# Replacements at an antibody interface with MraZ

The antibody Fv reviewed here covers a largely helical surface of the Sedimentisphaera transcriptional regulator MraZ, where exposed phenylalanines lie among charged side chains, and extends onto neighboring loops and the N-terminus. All structures and binding outcomes described are computed, not measured.

Target sequence: MAFLSGEYDHKIDPESNRVSLKVELKKMLSDTGFTGTYYLTLGERGVLCLYPEKVYEHFVFKGAPKTEGGEVKDDQIVAYERMNFGFATRCEFDKQGRLLIPQRIRRRAVLGTDIVIVGVNDHLEIWDPDRWEAYAEQMLPVHNQQHGGARKAAFEEALSRNL

Starting Fv: VH: EVQLVESGGGLVQPGGSLKLSCAASGFTSTKYLAHWVRQASGKGLEWVGRISFIPPDYATAYAASMRGRLTISRDDSKNTAFLQMNSLKSDDTAMYYCVILARSIDEQWGQGTLVTVSS VL: DIVMTQSPLSLSVTPGEPASISCRSSQSVQFAEGLTFLEWYLQKPGQSPQPLIYLASKRYSGVPDRFSGSGSGTDFTLKIIRVEAEDAGTYYCMQDLHKPYTFGQGTRLEIK

This is the structural model for those sequences.
Amino acid sequence: MAFLSGEYDHKIDPESNRVSLKVELKKMLSDTGFTGTYYLTLGERGVLCLYPEKVYEHFVFKGAPKTEGGEVKDDQIVAYERMNFGFATRCEFDKQGRLLIPQRIRRRAVLGTDIVIVGVNDHLEIWDPDRWEAYAEQMLPVHNQQHGGARKAAFEEALSRNL
Amino acid sequence: EVQLVESGGGLVQPGGSLKLSCAASGFTSTKYLAHWVRQASGKGLEWVGRISFIPPDYATAYAASMRGRLTISRDDSKNTAFLQMNSLKSDDTAMYYCVILARSIDEQWGQGTLVTVSS
Amino acid sequence: DIVMTQSPLSLSVTPGEPASISCRSSQSVQFAEGLTFLEWYLQKPGQSPQPLIYLASKRYSGVPDRFSGSGSGTDFTLKIIRVEAEDAGTYYCMQDLHKPYTFGQGTRLEIK
């Protein structure tokens, strides 16, 4: 069962462009069967997404925006195609369980060395921490200083609106 | 109109080889996923393998019973997928279907090409 | 390999009456919420299989709304509300989450 959830603070090694996954994230991925081949692509608003192969194939082929006749000039359709074909990179974890984030896509996602990896039901998202916090605050009308809980609640609500 | 035309089937002796083709027309995108599925006479359906659409590696996967005897490939300039079959056995006798997944169209099945392995 | 088990293997239905076909997988074919990789196909005599349902419950284009799919986890059902003569053939379920992708053994639907 691959219901990915939670948020996990990580660091990118700036020399190797790799992320060593924390134990709790590794366990969640193993328990949900989020293993094997992945695709790393740039999602909406430039958020870096990590899709399992089957999920990526589903969205590329069956989830694509449909055109009605010769009305193909929609910028959203063009951006969708660039994300699915221009930015997608096939990736796997290395022997030490590290994820490579190629420098080109890291720059396009505007990611520093501090990142937040967020489980989003059927994929992972990799955010700049400040952008993630700003997004989470937009999605919650009540500011609550509870550790971890408010961030998870905001994330879960944002998921329901953006998926 | 999207059309899939399989070809290359026929009669072959055990131990022989055949190369099946699946030519796609009615769309020009090289962004498609191709599967091969077979059906022995009077029997059910069996997935044989697939090839992805992402160059240069075009990742493939095969059913365990077919591993080592099959190669799936593609030629994007002809919009055609291939199934190379080697060391054929009598229980490989079946109708072989090409199945295409592509952007903006529903899953498409060809009409099949018959492979008969018999001495 | 995931075993897909259909029941019944054969049924005979009077035109206008409902039909129901079950499919069970040996392990879950649900990847995530909204992503249950279970397909239904109809193979009419002398034809190639035609897709009916994807993601357990979504109809492909051109499939009549008398066909409906349901279920989750490991247990799935294809229903035909009012069977018509053109519905005769063999129905297959298939999982396409885990490689190798596997089909059920088929259910032959005959019209009385």

Numbering is sequential along each chain, and residues without a heavy-chain or light-chain label belong to MraZ. Initially, the heavy chain covers E57, F61, E81 and F85, while the light chain meets K54, H58, K62, N121 and D122. Each mutant is compared with the parent sequence, the best design so far, and its replacements are dropped unless stated otherwise.

## Heavy-chain K31W and S104Y

Heavy-chain K31W and S104Y together greatly increase predicted affinity. In CDR-H3, the serine has no steady contact, whereas the tyrosine lies against P65, G70 and V72, hydrogen-bonds to E81 and pairs backbones with T67. The CDR-H1 tryptophan keeps the lysine's contact with F85 and adds V60. The pose also shifts, so this comparison cannot divide the credit. Both replacements enter the parent sequence.

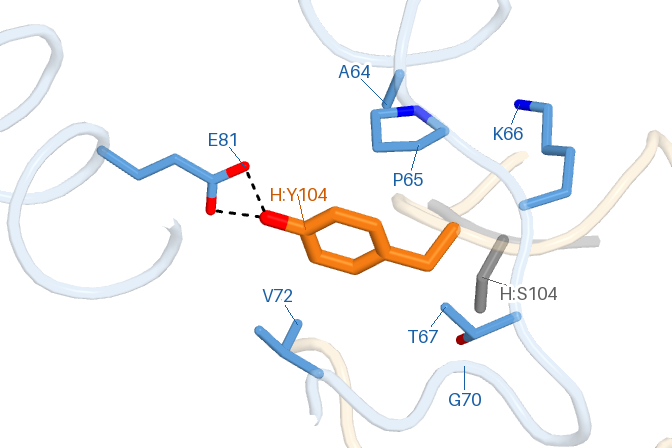
Heavy-chain S104Y near P65, T67, V72 and E81, with the old side chain gray, the new one orange and target residues blue. The close-ups each come from a single predicted structure, whose polar contacts are dashed; the text counts only contacts that most of the models share.

## Heavy-chain Y104E and light-chain A32Q

Combining heavy-chain Y104E with light-chain A32Q is computed to be highly unfavorable. Glutamate retains the backbone bond to T67 but loses the ring's packing and its bond to E81, which may repel the new charge. The CDR-L1 glutamine, replacing an alanine that only grazes A2, bonds to the A2 and N121 backbones without rescuing the pair.

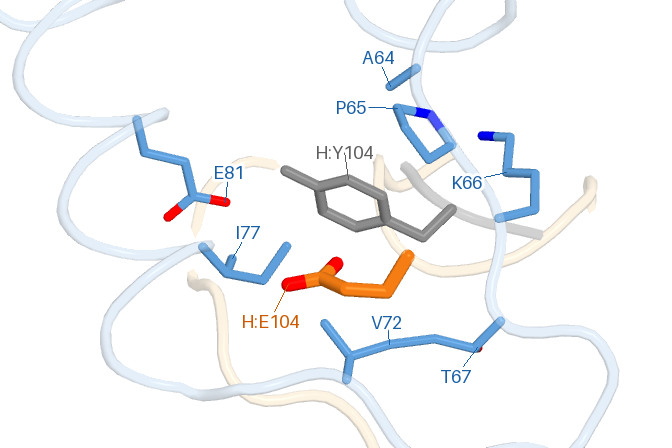
Heavy-chain Y104E among P65, T67, V72 and E81.

## Heavy-chain L101K and light-chain L35Y

Predicted affinity decreases with heavy-chain L101K and light-chain L35Y. The CDR-H3 leucine rests on F61 and K62, while lysine scarcely reaches F61 and may be repelled by K62. In CDR-L1, tyrosine keeps H58 and adds V55 and a hydrogen bond to D122. Elsewhere, heavy-chain Y104 loses its hold on P65 and T67.

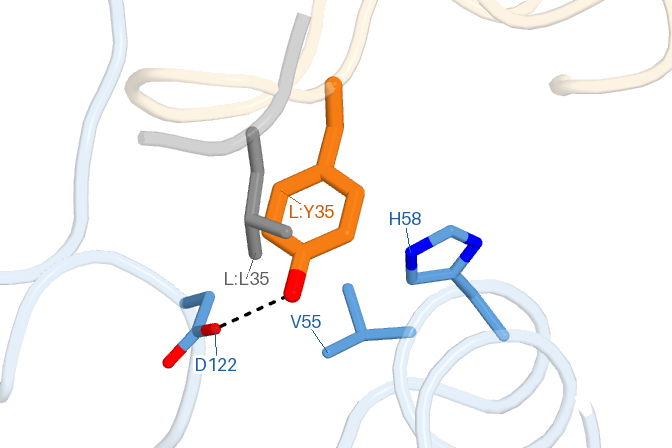
Light-chain L35Y beside V55, H58 and D122.

## Heavy-chain L101E and light-chain E33T

With heavy-chain L101E and light-chain E33T, predicted affinity increases. The new glutamate trades leucine's packing for a salt bridge to K62. In CDR-L1, threonine replaces a glutamate with only marginal contacts and makes a backbone hydrogen bond to N121, while nearby light-chain F31 gains A2 and L4. Both replacements are carried forward.

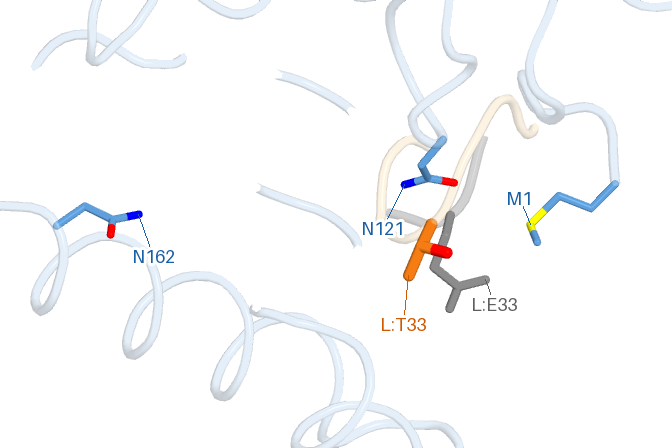
Light-chain E33T with M1, N121 and N162.

## Light-chain T33E

The lone reversion, light-chain T33E, is computed to be unfavorable. The N121 bond disappears, light-chain F31 leaves A2 and L4, and light-chain A32 loses its backbone bond to A2. Threonine therefore contributes in its own right, probably by seating CDR-L1 better than an acidic residue can near D122.

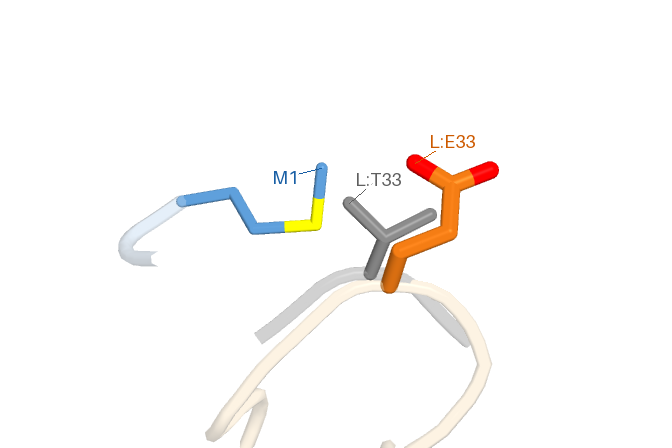
Light-chain T33E near M1, with the old binder overlaid on the new pose.

## Heavy-chain Y32L and light-chain F37G

Heavy-chain Y32L with light-chain F37G decreases predicted affinity. Tyrosine and leucine alike only brush F61 from CDR-H1, but glycine in CDR-L1 removes a ring that lies against K54 and H58. That lost packing is the likelier cause, although neither replacement is tested alone.

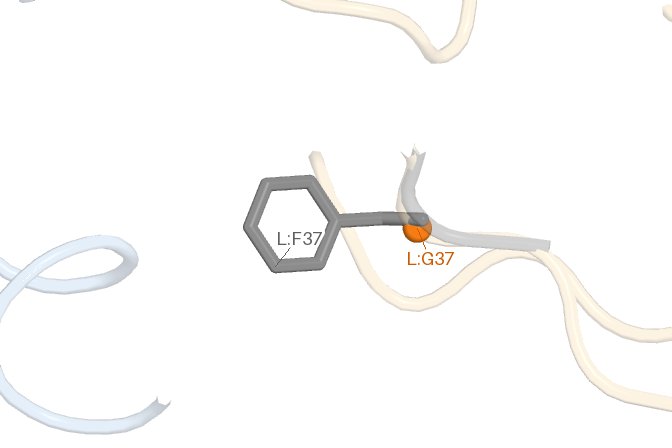
Light-chain F37G, with the old binder overlaid on the new pose and no target residue close enough to draw.

## Heavy-chain D57E and light-chain F37Q

A large decrease in predicted affinity follows heavy-chain D57E and light-chain F37Q. The CDR-H2 glutamate forms a salt bridge to R90, where aspartate has no stable contact. Glutamine keeps the phenylalanine's contact with K54 but loses H58. Heavy-chain E101 also loses its bridge to K62, and heavy-chain R50 approaches the like-charged K54, so the cost may be spread across the interface.

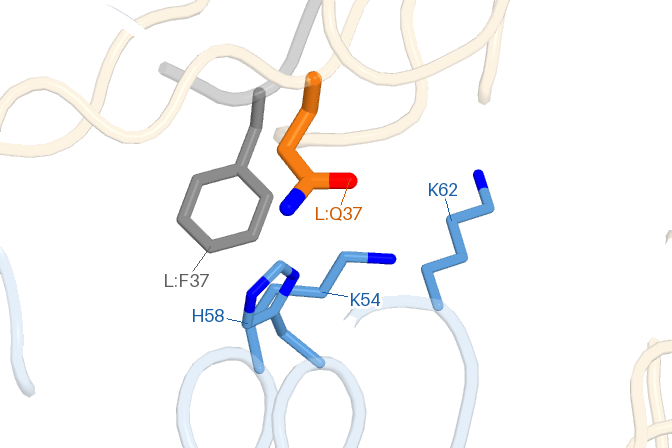
Light-chain F37Q beside K54, H58 and K62.

## Light-chain S61L and D96E

Light-chain S61L and D96E leave predicted affinity essentially unchanged. The CDR-L2 leucine just grazes E68, adding little over an unengaged serine. In CDR-L3, glutamate preserves the backbone bond to K54 but moves the salt bridge from K54 to K62, plausibly an even exchange. The parent sequence stands.

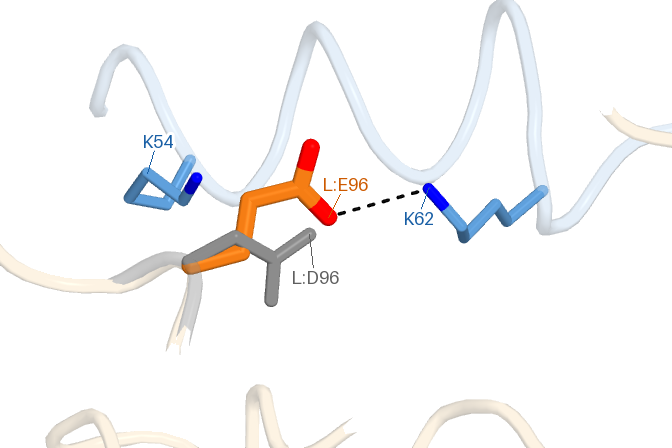
Light-chain D96E with K54 and K62, the old binder superimposed on the new pose.

## Heavy-chain L33G

On its own, heavy-chain L33G is computed to be strongly unfavorable. This CDR-H1 leucine sits against E57 and F61, and glycine holds neither. Heavy-chain W31 also loses F85 and heavy-chain F53 loses F61, suggesting that the leucine supports a wider hydrophobic cluster.

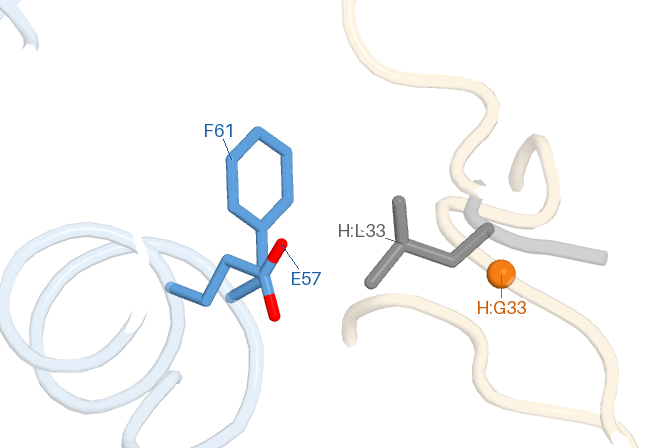
Heavy-chain L33G opposite E57 and F61.

## Heavy-chain E107Q and light-chain L55H

The pairing of heavy-chain E107Q and light-chain L55H is computed to be neutral. Glutamine gives up a CDR-H3 salt bridge to K62, perhaps dispensable because heavy-chain E101 supplies another. In CDR-L2, histidine contacts H58 as leucine does. Neither replacement is kept.

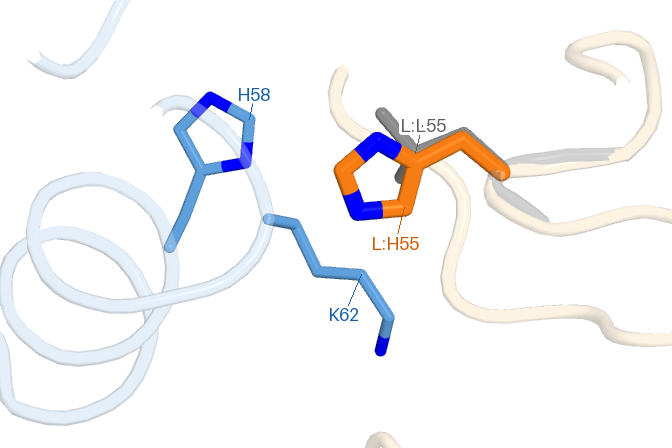
Light-chain L55H near H58 and K62, with the old binder overlaid on the new pose.

## Light-chain L97I

Light-chain L97I increases predicted affinity. Both isomers contact F34 from CDR-L3. Elsewhere, heavy-chain I54 takes over F61 from heavy-chain F53, and two salt bridges to K62 disappear. These contacts do not explain the gain. The isoleucine joins the parent sequence.

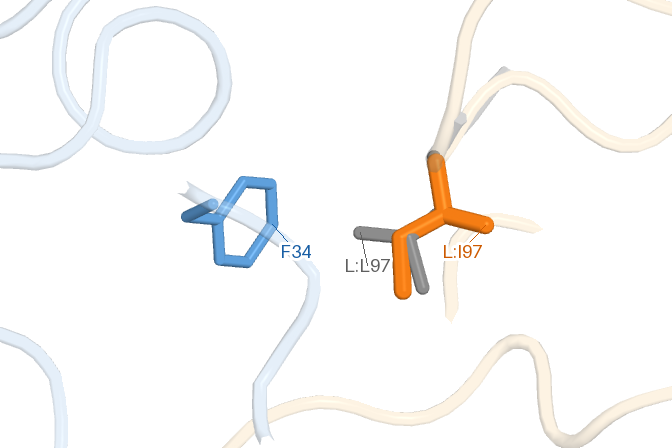
Light-chain L97I beside F34.

## Heavy-chain G26L and light-chain L55E

The mutant carrying heavy-chain G26L and light-chain L55E has decreased predicted affinity. In CDR-H1, glycine grazes G69 and leucine finds no lasting partner. The glutamate keeps contact with H58 and adds a hydrogen bond, but light-chain F31 loses A2 and L4. Either reduced backbone freedom or a partly buried charge could be responsible.

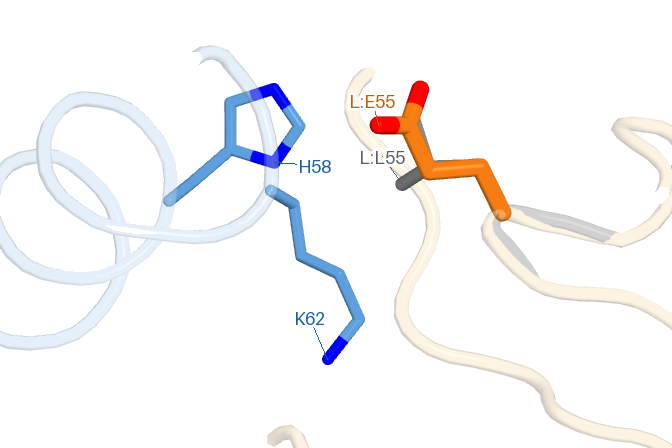
Light-chain L55E near H58 and K62, the old binder superimposed on the new pose.

## Heavy-chain W31K

Predicted affinity holds about steady with the reversion heavy-chain W31K. Lysine contacts F85 as tryptophan does, presumably through its long hydrocarbon stem. This points to heavy-chain S104Y as the main source of the earlier joint gain, though the surrounding sequence now differs. The parent sequence keeps tryptophan.

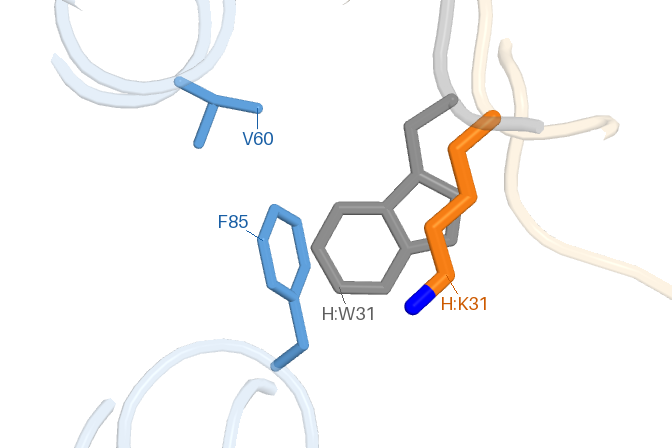
Heavy-chain W31K with V60 and F85.

## Heavy-chain R103L and light-chain H98E

Heavy-chain R103L and light-chain H98E sharply decrease predicted affinity. In CDR-H3, leucine still touches V60, F61 and F85, but cannot reproduce arginine's salt bridge to E81 or its hydrogen bond to the V60 backbone. In CDR-L3, glutamate loses histidine's packing against G33 and F34. Either loss, or both, may matter.

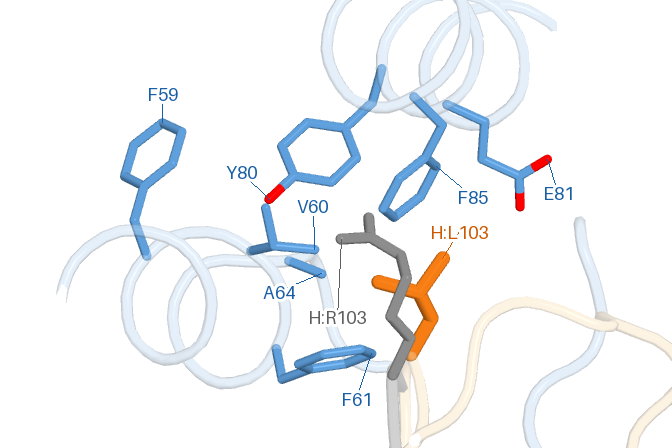
Heavy-chain R103L among V60, F61, E81 and F85.

## Heavy-chain D57E and light-chain D96E

Together, heavy-chain D57E and light-chain D96E are computed to be very unfavorable. The heavy-chain glutamate rests against R90, which aspartate hardly reaches, and the light-chain salt bridge again moves from K54 to K62. Light-chain F31 loses A2, L4 and T32. Both mutants containing heavy-chain D57E fare badly and bring heavy-chain R50 near K54, which casts suspicion on that replacement without isolating it.

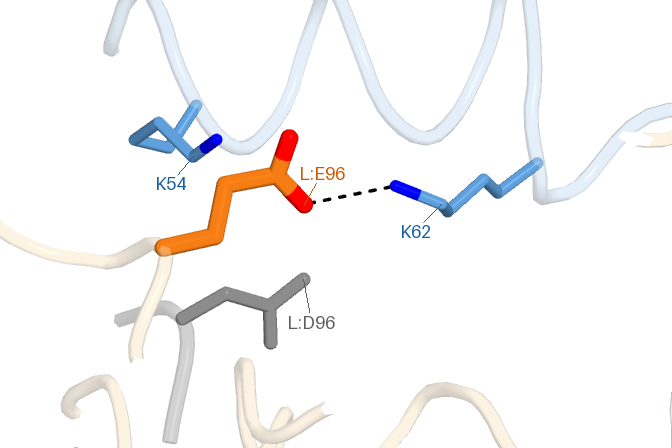
Light-chain D96E with K54 and K62.

## Light-chain A32P and Y60W

Predicted affinity decreases for light-chain A32P with Y60W. Alanine pairs backbones with A2 and fits against N121 and D122. Proline loses these contacts, possibly because it lacks an amide hydrogen and constrains the loop. In CDR-L2, tryptophan gives up tyrosine's contact with K62 and only skims K66.

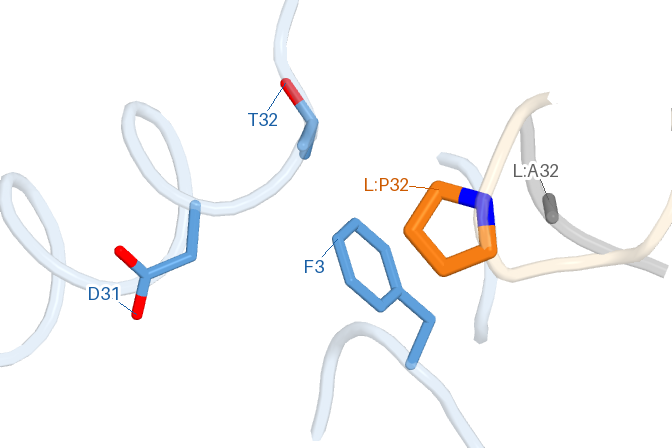
Light-chain A32P near target residues F3, D31 and T32, with the old binder overlaid on the new pose.

## Heavy-chain W31I

Heavy-chain W31I is computed to be unfavorable. Isoleucine loses the F85 contact, and heavy-chain Y104 loses its bonds to T67 and E81. Since tryptophan and lysine both serve here, reach appears to matter more than hydrophobicity.

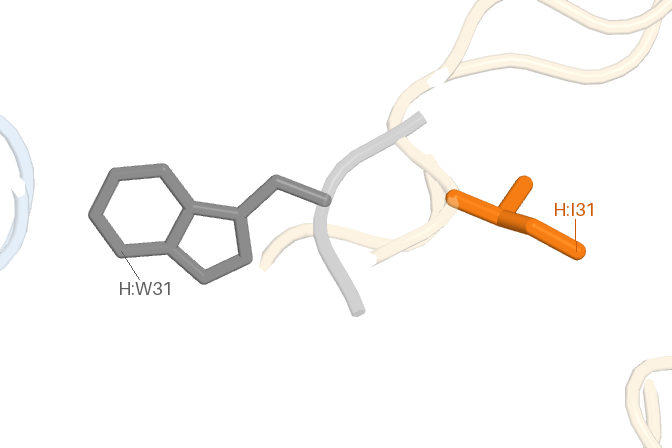
Heavy-chain W31I, with the old binder overlaid on the new pose and no target residue near enough to show.

## Heavy-chain K31W, L101E and S104Y with light-chain E33T and L97I

The best design carries these five replacements. Its predicted affinity is far higher than that of the starting Fv, and its interface is modelled with confidence.

Final Fv: VH: EVQLVESGGGLVQPGGSLKLSCAASGFTSTWYLAHWVRQASGKGLEWVGRISFIPPDYATAYAASMRGRLTISRDDSKNTAFLQMNSLKSDDTAMYYCVIEARYIDEQWGQGTLVTVSS VL: DIVMTQSPLSLSVTPGEPASISCRSSQSVQFATGLTFLEWYLQKPGQSPQPLIYLASKRYSGVPDRFSGSGSGTDFTLKIIRVEAEDAGTYYCMQDIHKPYTFGQGTRLEIK

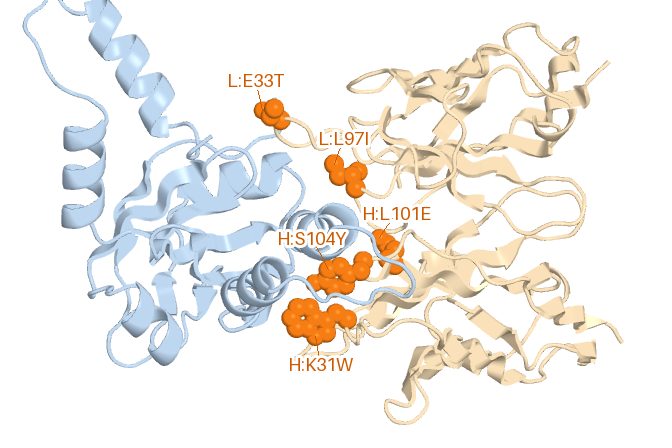
The final complex, with MraZ pale blue, the Fv pale orange and side chains that differ from the start as orange spheres.

## What MraZ asks of a binder

The predictions favor a CDR-H3 that combines packing with polar bonds. Heavy-chain Y104 lies along the A64–V72 loop and bonds to E81, heavy-chain R103 pairs with the same glutamate, and heavy-chain E101 complements K62. The F61 and F85 patch suits a leucine at heavy-chain position 33 and a long side chain at heavy-chain position 31.

They also favor CDR-L1 seated against the target's N-terminus and N121, using aromatic light-chain F31, small light-chain A32 and uncharged light-chain T33. Light-chain F37 covers K54 and H58, while light-chain I97 and H98 meet target F34.

Single replacements argue against glycine at heavy-chain position 33, isoleucine at heavy-chain position 31 and glutamate at light-chain position 33. Paired replacements warn, less conclusively, against heavy-chain D57E, light-chain A32P and the removal of heavy-chain R103, heavy-chain Y104 or light-chain F37. An added hydrogen bond or salt bridge often fails to raise predicted affinity when established packing is lost along with it.